Engineer: The target is the ribonuclease P/MRP protein subunit POP5 from Trichinella: MVKAKYRYCVFQVILDPSVELPHSSVTSSTIYGAVTAAIKSVFGECGLGQCKHLLKVKVFEDELGIVVIRVLDAHLQTLITSTPFIRQISRIPAILKCLFIGGSIRACEKATLNYHRNNLIKDLPKASLSDSSIIMNTLKSFYMA

The starting minibinder is: SPVKNFLRKYEQAMAAYEKLDAAYDAAGEPSEETEKRLSAIFKKILRLQNRAFEQYKREVAAQ

A model of the two together, with the target as the first chain:
């Protein structure tokens, strides 16, 4: 029996500026629906039927809109080609931005933590607070190898 | 302070993830249950990162 080779894609859900996360219409299920609809739109029913095999939302963090999608390696290109055409999730204007592609959920989670940490560091206000160096050093120490 | 509290919780969650990640490496093939536990901690870490950052921004703005 040949073991399946999976790939994992991390996407950032980006909603219309008037809509905040978490949102009741943005869930693992509605994200899966938007993804499968995009695959069908680009590759037709046959392409969807092939790609849908073992396609799954493995992780969804709803406050930041981070989603990890598992796909067979053979269908990775179908997924990546289709997701830029997503314009909505359950009638909410939205896109998926691909952040990372990895061979395991762990690799994806570590890359996401480092990505988010780096973004937070970029946006830290310059402050004269006596604790600012301690806070900065603590945030910087949260790197995952 | 509230920022320090979020940072303490964040450090605890990072340590928990690193410990479970090391157990995953030792096992070689993780169970689906272990993956779910790691992902639950991952979500907690993301939220704590964000909350610590937002609280810091609020404290700076209040100066």
């Amino acid at each position: 029996m040949v073991k399946a080779k999976y790939r994992y894609c991390v996407f950032q859900v980006i909603l219309d500026p008037s809509v905040e996360l978490p949102h009741s219409s943005v869930t693992s299920s509605t994200i899966y629906g938007a993804v499968t609809a995009a695959i069908k739109s680009v590759f037709g029913e046959c392409g969807l039927g092939q790609c849908k095999h073992l396609l799954k939302v493995k992780v969804f963090e709803d406050e930041l809109g981070i989603v990890v999608i598992r796909v067979l390696d053979a269908h990775l290109q179908t997924l990546i080609t289709s997701t830029p055409f997503i314009r909505q999730i359950s009638r909410i204007p939205a896109i998926l931005k691909c952040l990372f592609i990895g061979g395991s959920i762990r690799a994806c989670e570590k890359a996401t933590l480092n990505y988010h940490r780096n973004n937070l560091i970029k946006d830290l206000p310059k402050a004269s607070l006596s604790d600012s160096s301690i806070i900065m050093n603590t945030l910087k120490s949260f790197y995952m190898a | 302070s509230p920022v320090k509290n979020f940072l303490r919780k964040y450090e605890q969650a990072m340590a928990a993830y690193e410990k479970l990640d090391a157990a995953y490496d030792a096992a070689g093939e993780p169970s689906e249950e272990t993956e779910k536990r790691l992902s639950a901690i991952f979500k907690k870490i993301l939220r704590l990162q964000n909350r610590a950052f937002e609280q810091y921004k609020r404290e700076v703005a209040a100066q």

Where does it sit?

Analyst: Its two helices cover target helices running from Ile105 to Phe142, along with a neighboring strand and loop from Lys58 to Leu64. These structures and all effects on binding are computed, not measured. Throughout, substituted residues belong to the binder and their contact partners to the target.

Engineer: The first candidate has glutamate in place of Lys4, leucine for Met14, isoleucine for Glu35 and asparagine for Gln49. Lys4 has no lasting partner, Met14 touches Phe142 and Met144, Glu35 pairs with Lys58, and Gln49 meets H116, the target's histidine. What happens?

Analyst: It is predicted to bind far worse. No reliable pose emerges, so the responsible substitution cannot be identified.

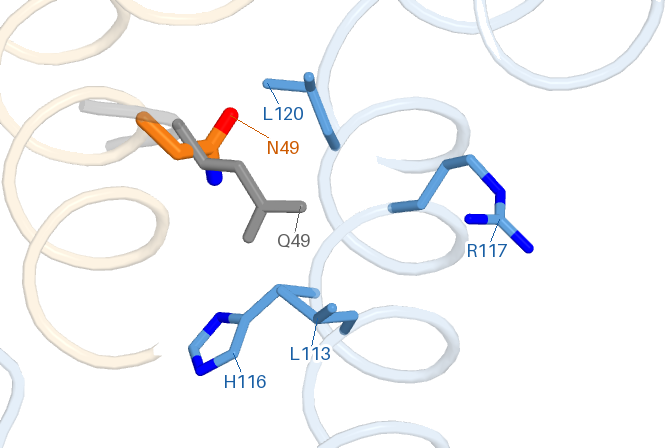
Asparagine in place of Gln49 near target His116 and Leu120, with the old side chain gray, the new one orange and target residues blue. These views use one predicted model apiece and draw its polar contacts as dashes; the discussion ignores those that don't recur across predictions.

Engineer: What about arginine in place of Leu46, which nestles among Glu61, Leu64, Ile66, Thr112, Leu113 and His116?

Analyst: That alone is predicted to be very harmful, and the binder's placement becomes uncertain. A long, charged side chain probably cannot fit this largely nonpolar pocket.

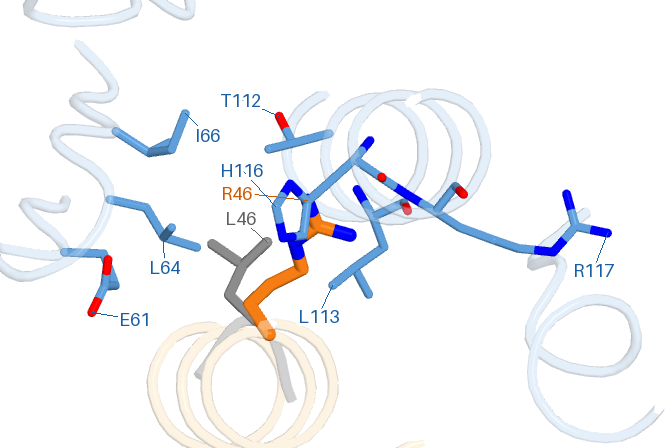
Arginine in place of Leu46, overlaid on the earlier pose beside target Leu64, Leu113 and His116.

Engineer: Suppose aspartate replaces Lys36 and serine replaces Ala52, neither of which has a steady target contact.

Analyst: This is predicted to bind better and becomes the parent sequence. Asp36 forms a salt bridge with Lys58, Ser52 stays unengaged, and binder Glu32 gains bridges to target Lys56 and Arg70. Trading a positive charge for a negative one beside this basic patch plausibly helps, though neither substitution appears alone.

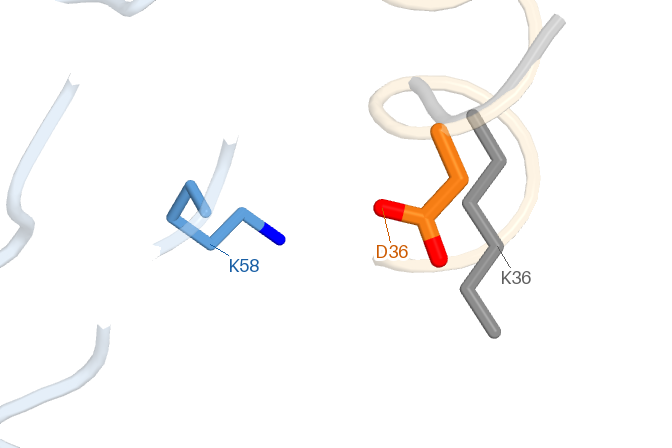
Aspartate in place of Lys36, with target Lys58.

Engineer: Next come threonine in place of Asp21, isoleucine for Glu35, glutamate for Asp36 and methionine for Leu38. Asp21 bridges to Arg106 and Lys110, Glu35 and Asp36 bridge to Lys58, and Leu38 touches Arg106.

Analyst: The set is predicted to be harmless but no gain, so the parent stays. Those salt bridges vanish, while Thr21 still touches both partners, Ile35 rests on Ile105 and Met38 on Arg106. Either the bridges matter little or the packing compensates.

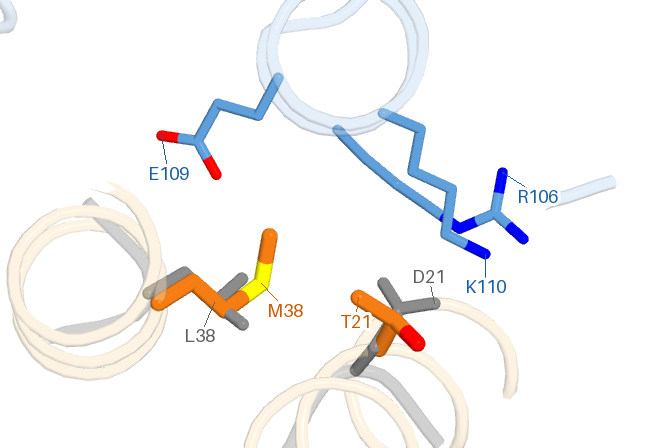
Threonine in place of Asp21 and methionine for Leu38, near target Arg106 and Lys110.

Engineer: And proline in place of Glu32, which bridges to target Lys56, Lys58 and Arg70?

Analyst: It is level by the score and is not kept. Pro32 loses these contacts, suggesting they are dispensable, perhaps because water competes for exposed charges. Proline is also often tolerated near the start of a helix.

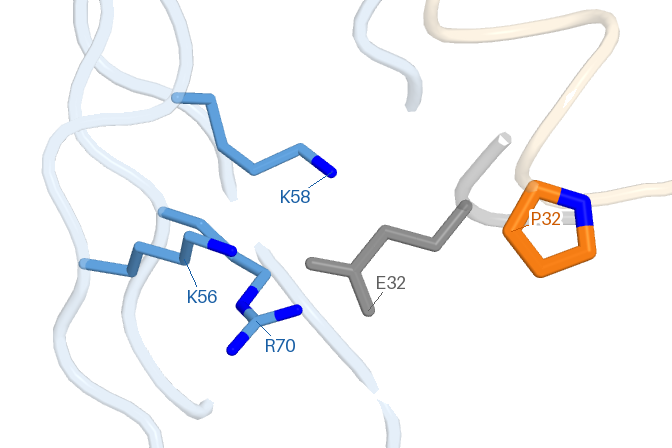
Proline in place of Glu32, with target Lys56, Lys58 and Arg70.

Engineer: Tyr10 hydrogen-bonds to Arg117 and lies against Thr138 and Phe142. How does lysine fare there?

Analyst: Predicted binding hardly moves, and tyrosine stays. Lys10 retains only Phe142, where its hydrocarbon stem may partly stand in for the ring.

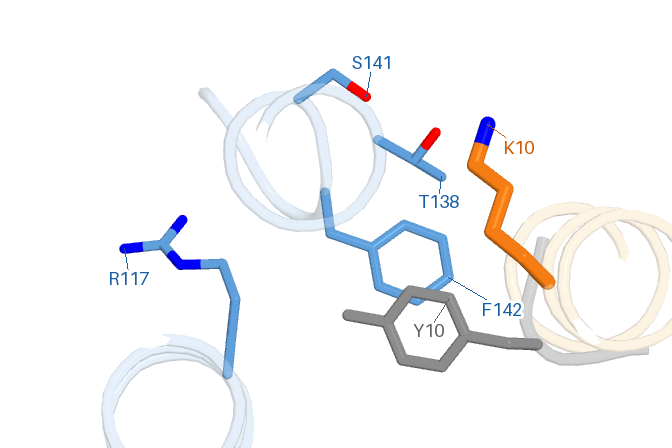
Lysine in place of Tyr10, near target Arg117, Thr138 and Phe142.

Engineer: Now take leucine in place of Pro30, valine for both Ile45 and Leu46, and arginine for Phe53. Pro30 sits in the loop without a partner, Ile45 touches Leu113, Leu46 fills its pocket, and Phe53 contacts Leu120, Ile121, Leu124 and Leu139.

Analyst: This candidate is far inferior by the score. Leu30 is unengaged and Val45 keeps Leu113, but Val46 reaches only Leu64. Arg53 keeps Leu120 and pairs with Asp123, giving up the other partners. Lost nonpolar packing at 46 and 53 is a likely cause, though their shares are unknown.

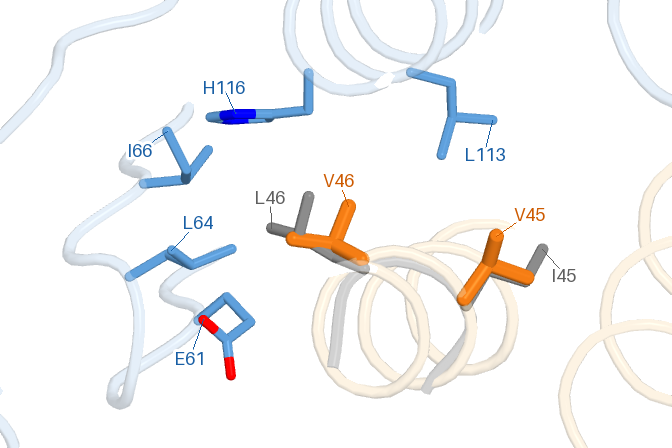
Valine in place of Leu46 and Ile45, near target Leu64, Leu113 and His116.

Engineer: Asn50 leans on Leu64. What does glutamate do in its place?

Analyst: It is predicted to be neutral and is not adopted. Glu50 keeps Leu64 and adds a hydrogen bond to His116, which may only repay the cost of shedding water.

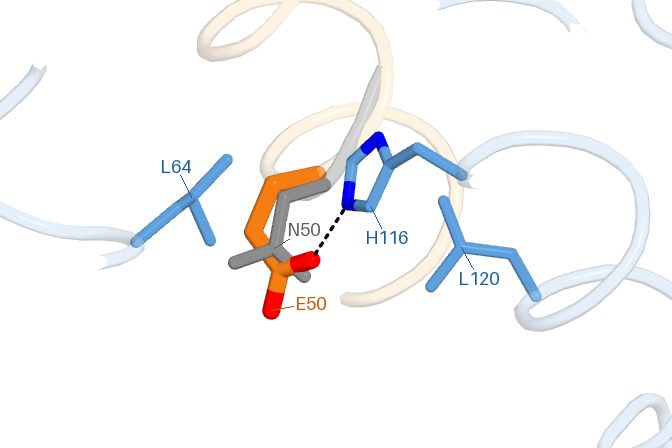
Glutamate in place of Asn50, with target Leu64 and His116.

Engineer: Consider proline in place of Glu11, which touches Thr138 and Phe142, with methionine for Phe53 in its leucine-rich patch.

Analyst: The pair is predicted to bind about as well, leaving the parent unchanged. Pro11 keeps Phe142, and Met53 keeps Leu120 and Leu124. Binder Phe6 picks up Thr138 and Leu139, possibly covering the losses.

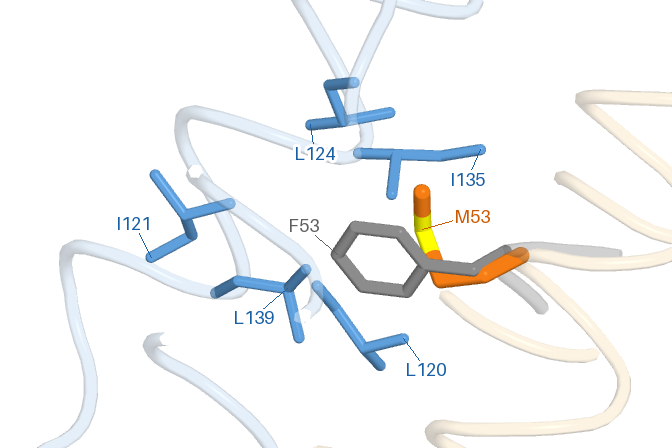
Methionine in place of Phe53, near target Leu120, Leu124 and Leu139.

Engineer: What if arginine takes the place of Glu11, beside the same Thr138 and Phe142?

Analyst: That is predicted to be helpful, and Arg11 enters the parent sequence. It contacts only Phe142, while binder Val3, Phe6 and Tyr17 gain Asp131, Ile135 and Leu113, respectively, and some other contacts lapse. Arginine may suit an aromatic neighbor better than glutamate does, but the contacts do not settle the reason.

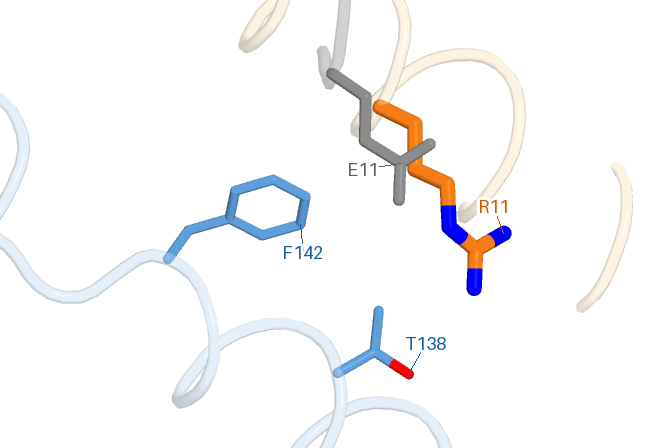
Arginine in place of Glu11, with target Thr138 and Phe142.

Engineer: Then phenylalanine in place of Tyr17, and arginine for Tyr24? Tyr17 touches Leu113 and Met144. Tyr24 lies against Ile105 and Arg106 and hydrogen-bonds to Glu109.

Analyst: Together they are predicted to bind much worse. Phe17 contacts Glu109 and Met144. Arg24 bridges to Glu109 but puts a positive charge next to Arg106. Repulsion could explain the drop, although the missing Tyr17 hydroxyl may contribute.

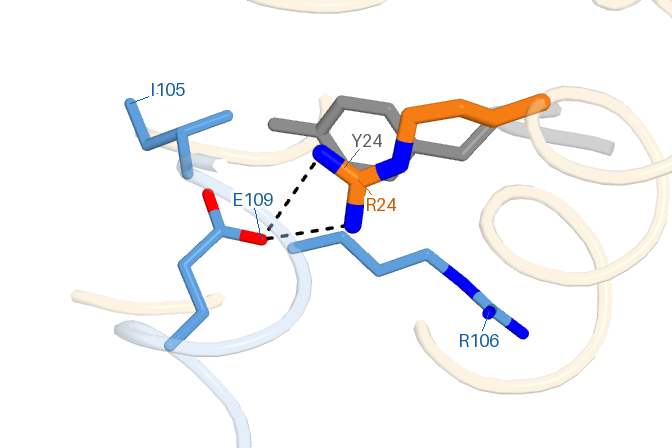
Arginine in place of Tyr24, with target Ile105, Arg106 and Glu109.

Engineer: Another candidate has leucine in place of both Tyr10 and Asp36, glutamine for Phe42 and proline for Leu46. Tyr10 meets Arg117, Leu139 and Phe142, and Asp36 pairs with target Lys56 and Lys58. Phe42 covers Glu109, Thr112 and Leu113, next to the Leu46 pocket.

Analyst: By the score it is greatly inferior, and the binder shifts position. Leu10 touches Thr138 and Leu139, Leu36 loses the bridges, Gln42 keeps only Glu109, and Pro46 only Leu64. Stripping the central packing while putting proline mid-helix probably does the damage, though no substitution is isolated.

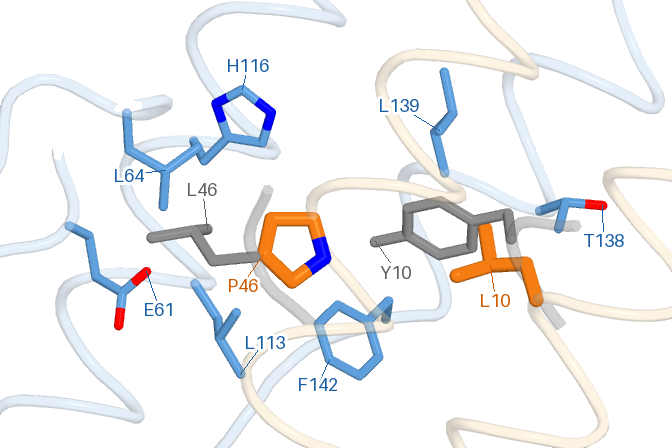
Leucine in place of Tyr10 and proline for Leu46, near target Leu64, His116, Thr138 and Leu139.

Engineer: How about methionine in place of Tyr10, tyrosine for Met14, lysine for Ser39 and isoleucine for Lys57? Tyr10 has those same partners, Met14 touches Phe142, Ser39 hydrogen-bonds to Glu109, and Lys57 meets Asp123 and Pro125.

Analyst: The combination is predicted to be strongly harmful. Met10 keeps Leu139 and Phe142, Tyr14 adds Met144, Lys39 touches Val59, and Ile57 loses contact. Lys39 may sit poorly near the target's basic patch, but the contacts do not clearly explain so large a fall.

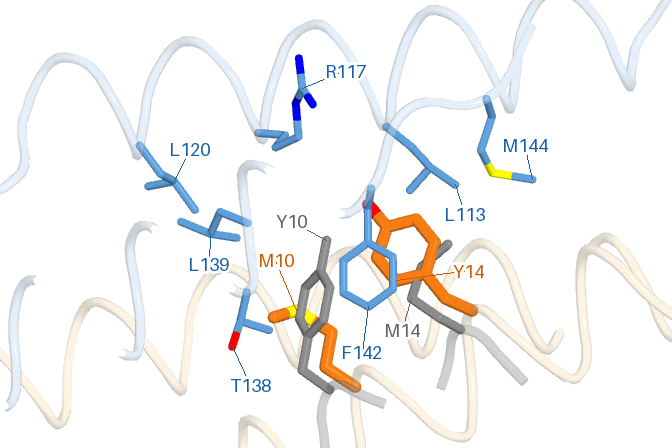
Methionine in place of Tyr10 and tyrosine for Met14, near target Leu139, Phe142 and Met144.

Engineer: Val3 rests against Asp131 and Ile135. What about threonine?

Analyst: It is predicted to be harmless, with no advantage, so valine stays. Thr3 keeps both contacts, presumably through its similar branched shape, and adds a hydrogen bond to Asp131.

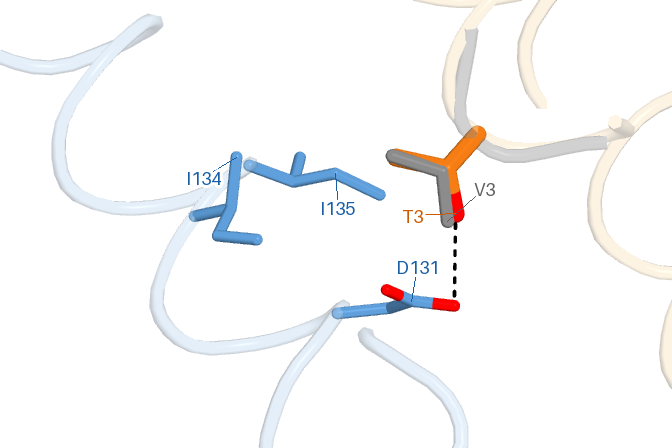
Threonine in place of Val3, with target Asp131 and Ile135.

Engineer: And glutamine in place of that Val3, with glycine for Ser39, the partner of Glu109?

Analyst: This one is predicted to bind worse. Gln3 keeps only Ile135, and Gly39 scarcely reaches Val59 or Glu109. Glycine offers little packing and can loosen a helix, but either substitution could be responsible.

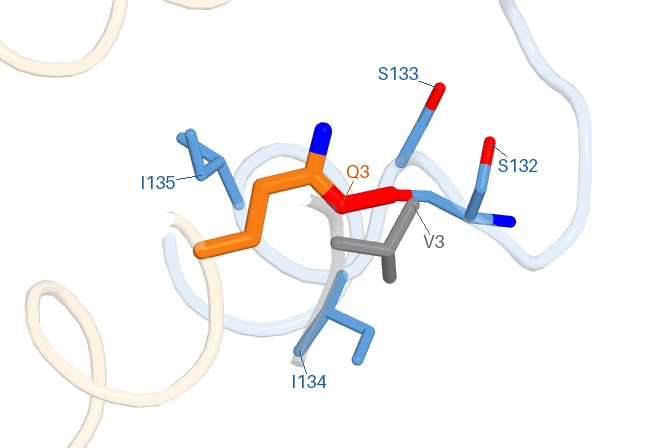
Glutamine in place of Val3 near target Ile134 and Ile135, with the old binder overlaid on the new pose.

Engineer: Take serine in place of Ala13, valine for both Leu20 and Ser39, and glutamine for Glu54. Ala13 has no partner, Leu20 grazes Glu109, Ser39 hydrogen-bonds to it, and Glu54 lies near the similarly charged Asp123.

Analyst: It is superior by the score, and all four join the parent sequence. Val39 settles against Val59, Gln54 removes the close pair of negative charges, and positions 13 and 20 engage no more than before. Binder Tyr17 now hydrogen-bonds to Glu109. Nonpolar packing and reduced repulsion are both plausible contributors, but cannot be separated.

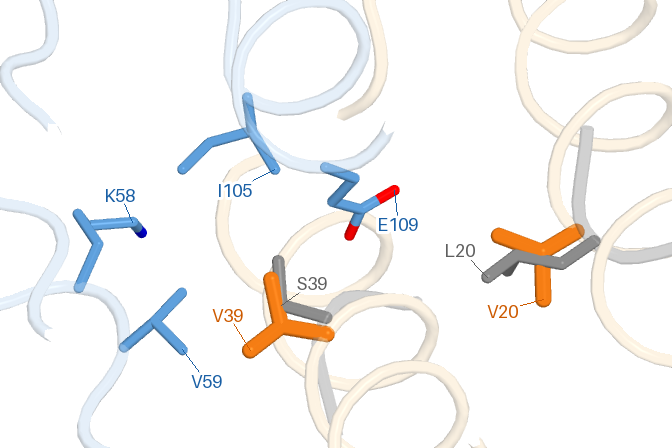
Valine in place of Ser39 and Leu20, near target Val59 and Glu109.

Engineer: What of alanine in place of Leu7, which touches Ile135 and Thr138, and histidine for Phe53, now against Leu120, Asp123 and Leu124?

Analyst: Predicted binding is essentially unchanged, and neither is kept. Ala7 retains Thr138. His53 contacts Leu120 and hydrogen-bonds to the Asp123 backbone, which may offset the lost packing.

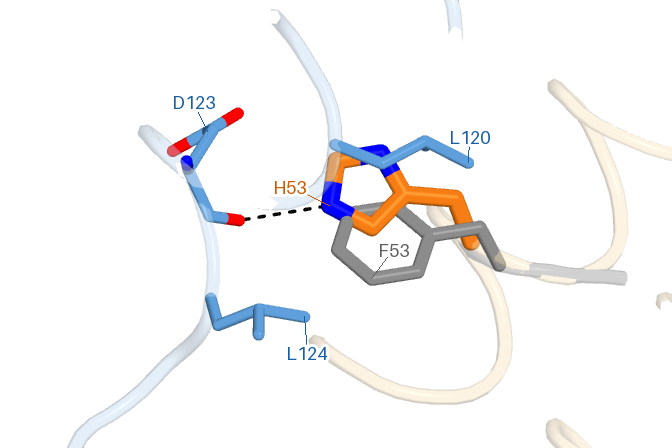
Histidine in place of Phe53, with target Leu120, Asp123 and Leu124.

Engineer: Now aspartate in place of Glu32, alanine for Glu35, phenylalanine for Leu46 and serine for Arg51. The glutamates pair with the basic patch around Lys58, Leu46 occupies its pocket, and Arg51 bridges to Glu63.

Analyst: The candidate is inferior by the score. Asp32 keeps only Arg70, Ala35 and Ser51 lose contact, and Phe46 stays in the pocket, exchanging His116 for Leu113. Bridges at 32 and 35 seemed expendable earlier, so the bulkier ring or the lost Glu63 bridge may matter more, though the losses could add up.

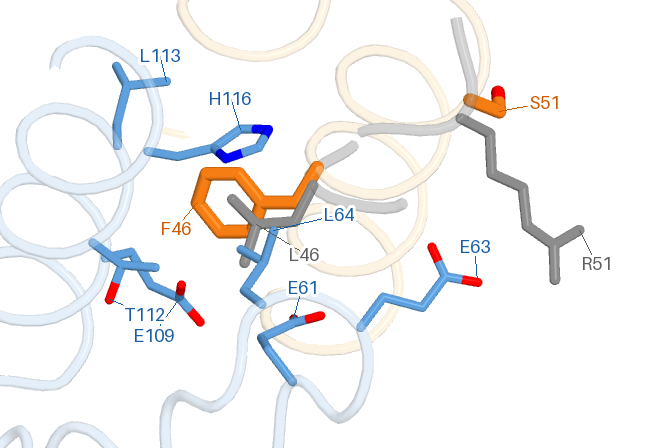
Phenylalanine in place of Leu46 and serine for Arg51, near target Glu63, Leu64, Leu113 and His116.

Engineer: Which design is best overall?

Analyst: The one carrying Arg11, Ser13, Val20, Asp36, Val39, Ser52 and Gln54. It has a confidently modelled interface and is predicted to bind far better than the start: SPVKNFLRKYRQSMAAYEKVDAAYDAAGEPSEETEDRLVAIFKKILRLQNRSFQQYKREVAAQ

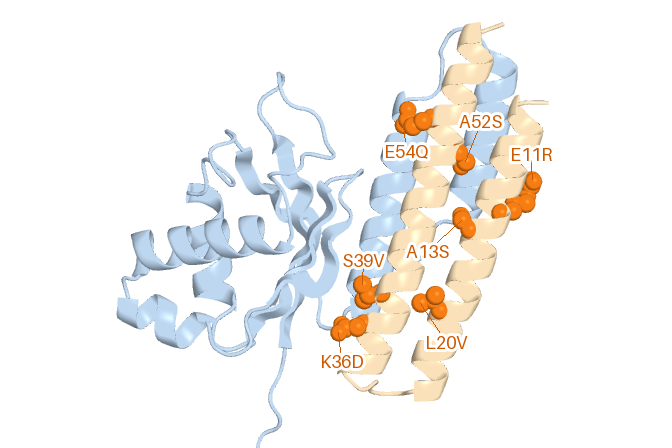
The final complex, with the target pale blue, the binder pale orange and side chains that differ from the start as orange spheres.

Engineer: So what does this target want from a binder?

Analyst: The predictions favor a nonpolar center, with binder Leu46 in the pocket by target Leu64 and His116, Phe42 over Thr112 and Leu113, and Val39 against Val59. Every candidate that replaces Leu46 scores worse, although only arginine appears alone.

On the binder's first helix, they favor arginine at 11 beside target Phe142 and, less certainly, tyrosines at 17 and 24 near Glu109. Around the edge, they lean toward an acidic residue at 36 facing target Lys58 and a neutral one at 54 near Asp123. Binder positions 3, 10, 32, 50 and 53 tolerate some variation, and an extra hydrogen bond alone brings no predicted gain.

They argue against a positive charge in the Leu46 pocket and, from combined substitutions, against shrinking the central side chains, putting proline or glycine in the middle of the second helix, or placing arginine beside target Arg106.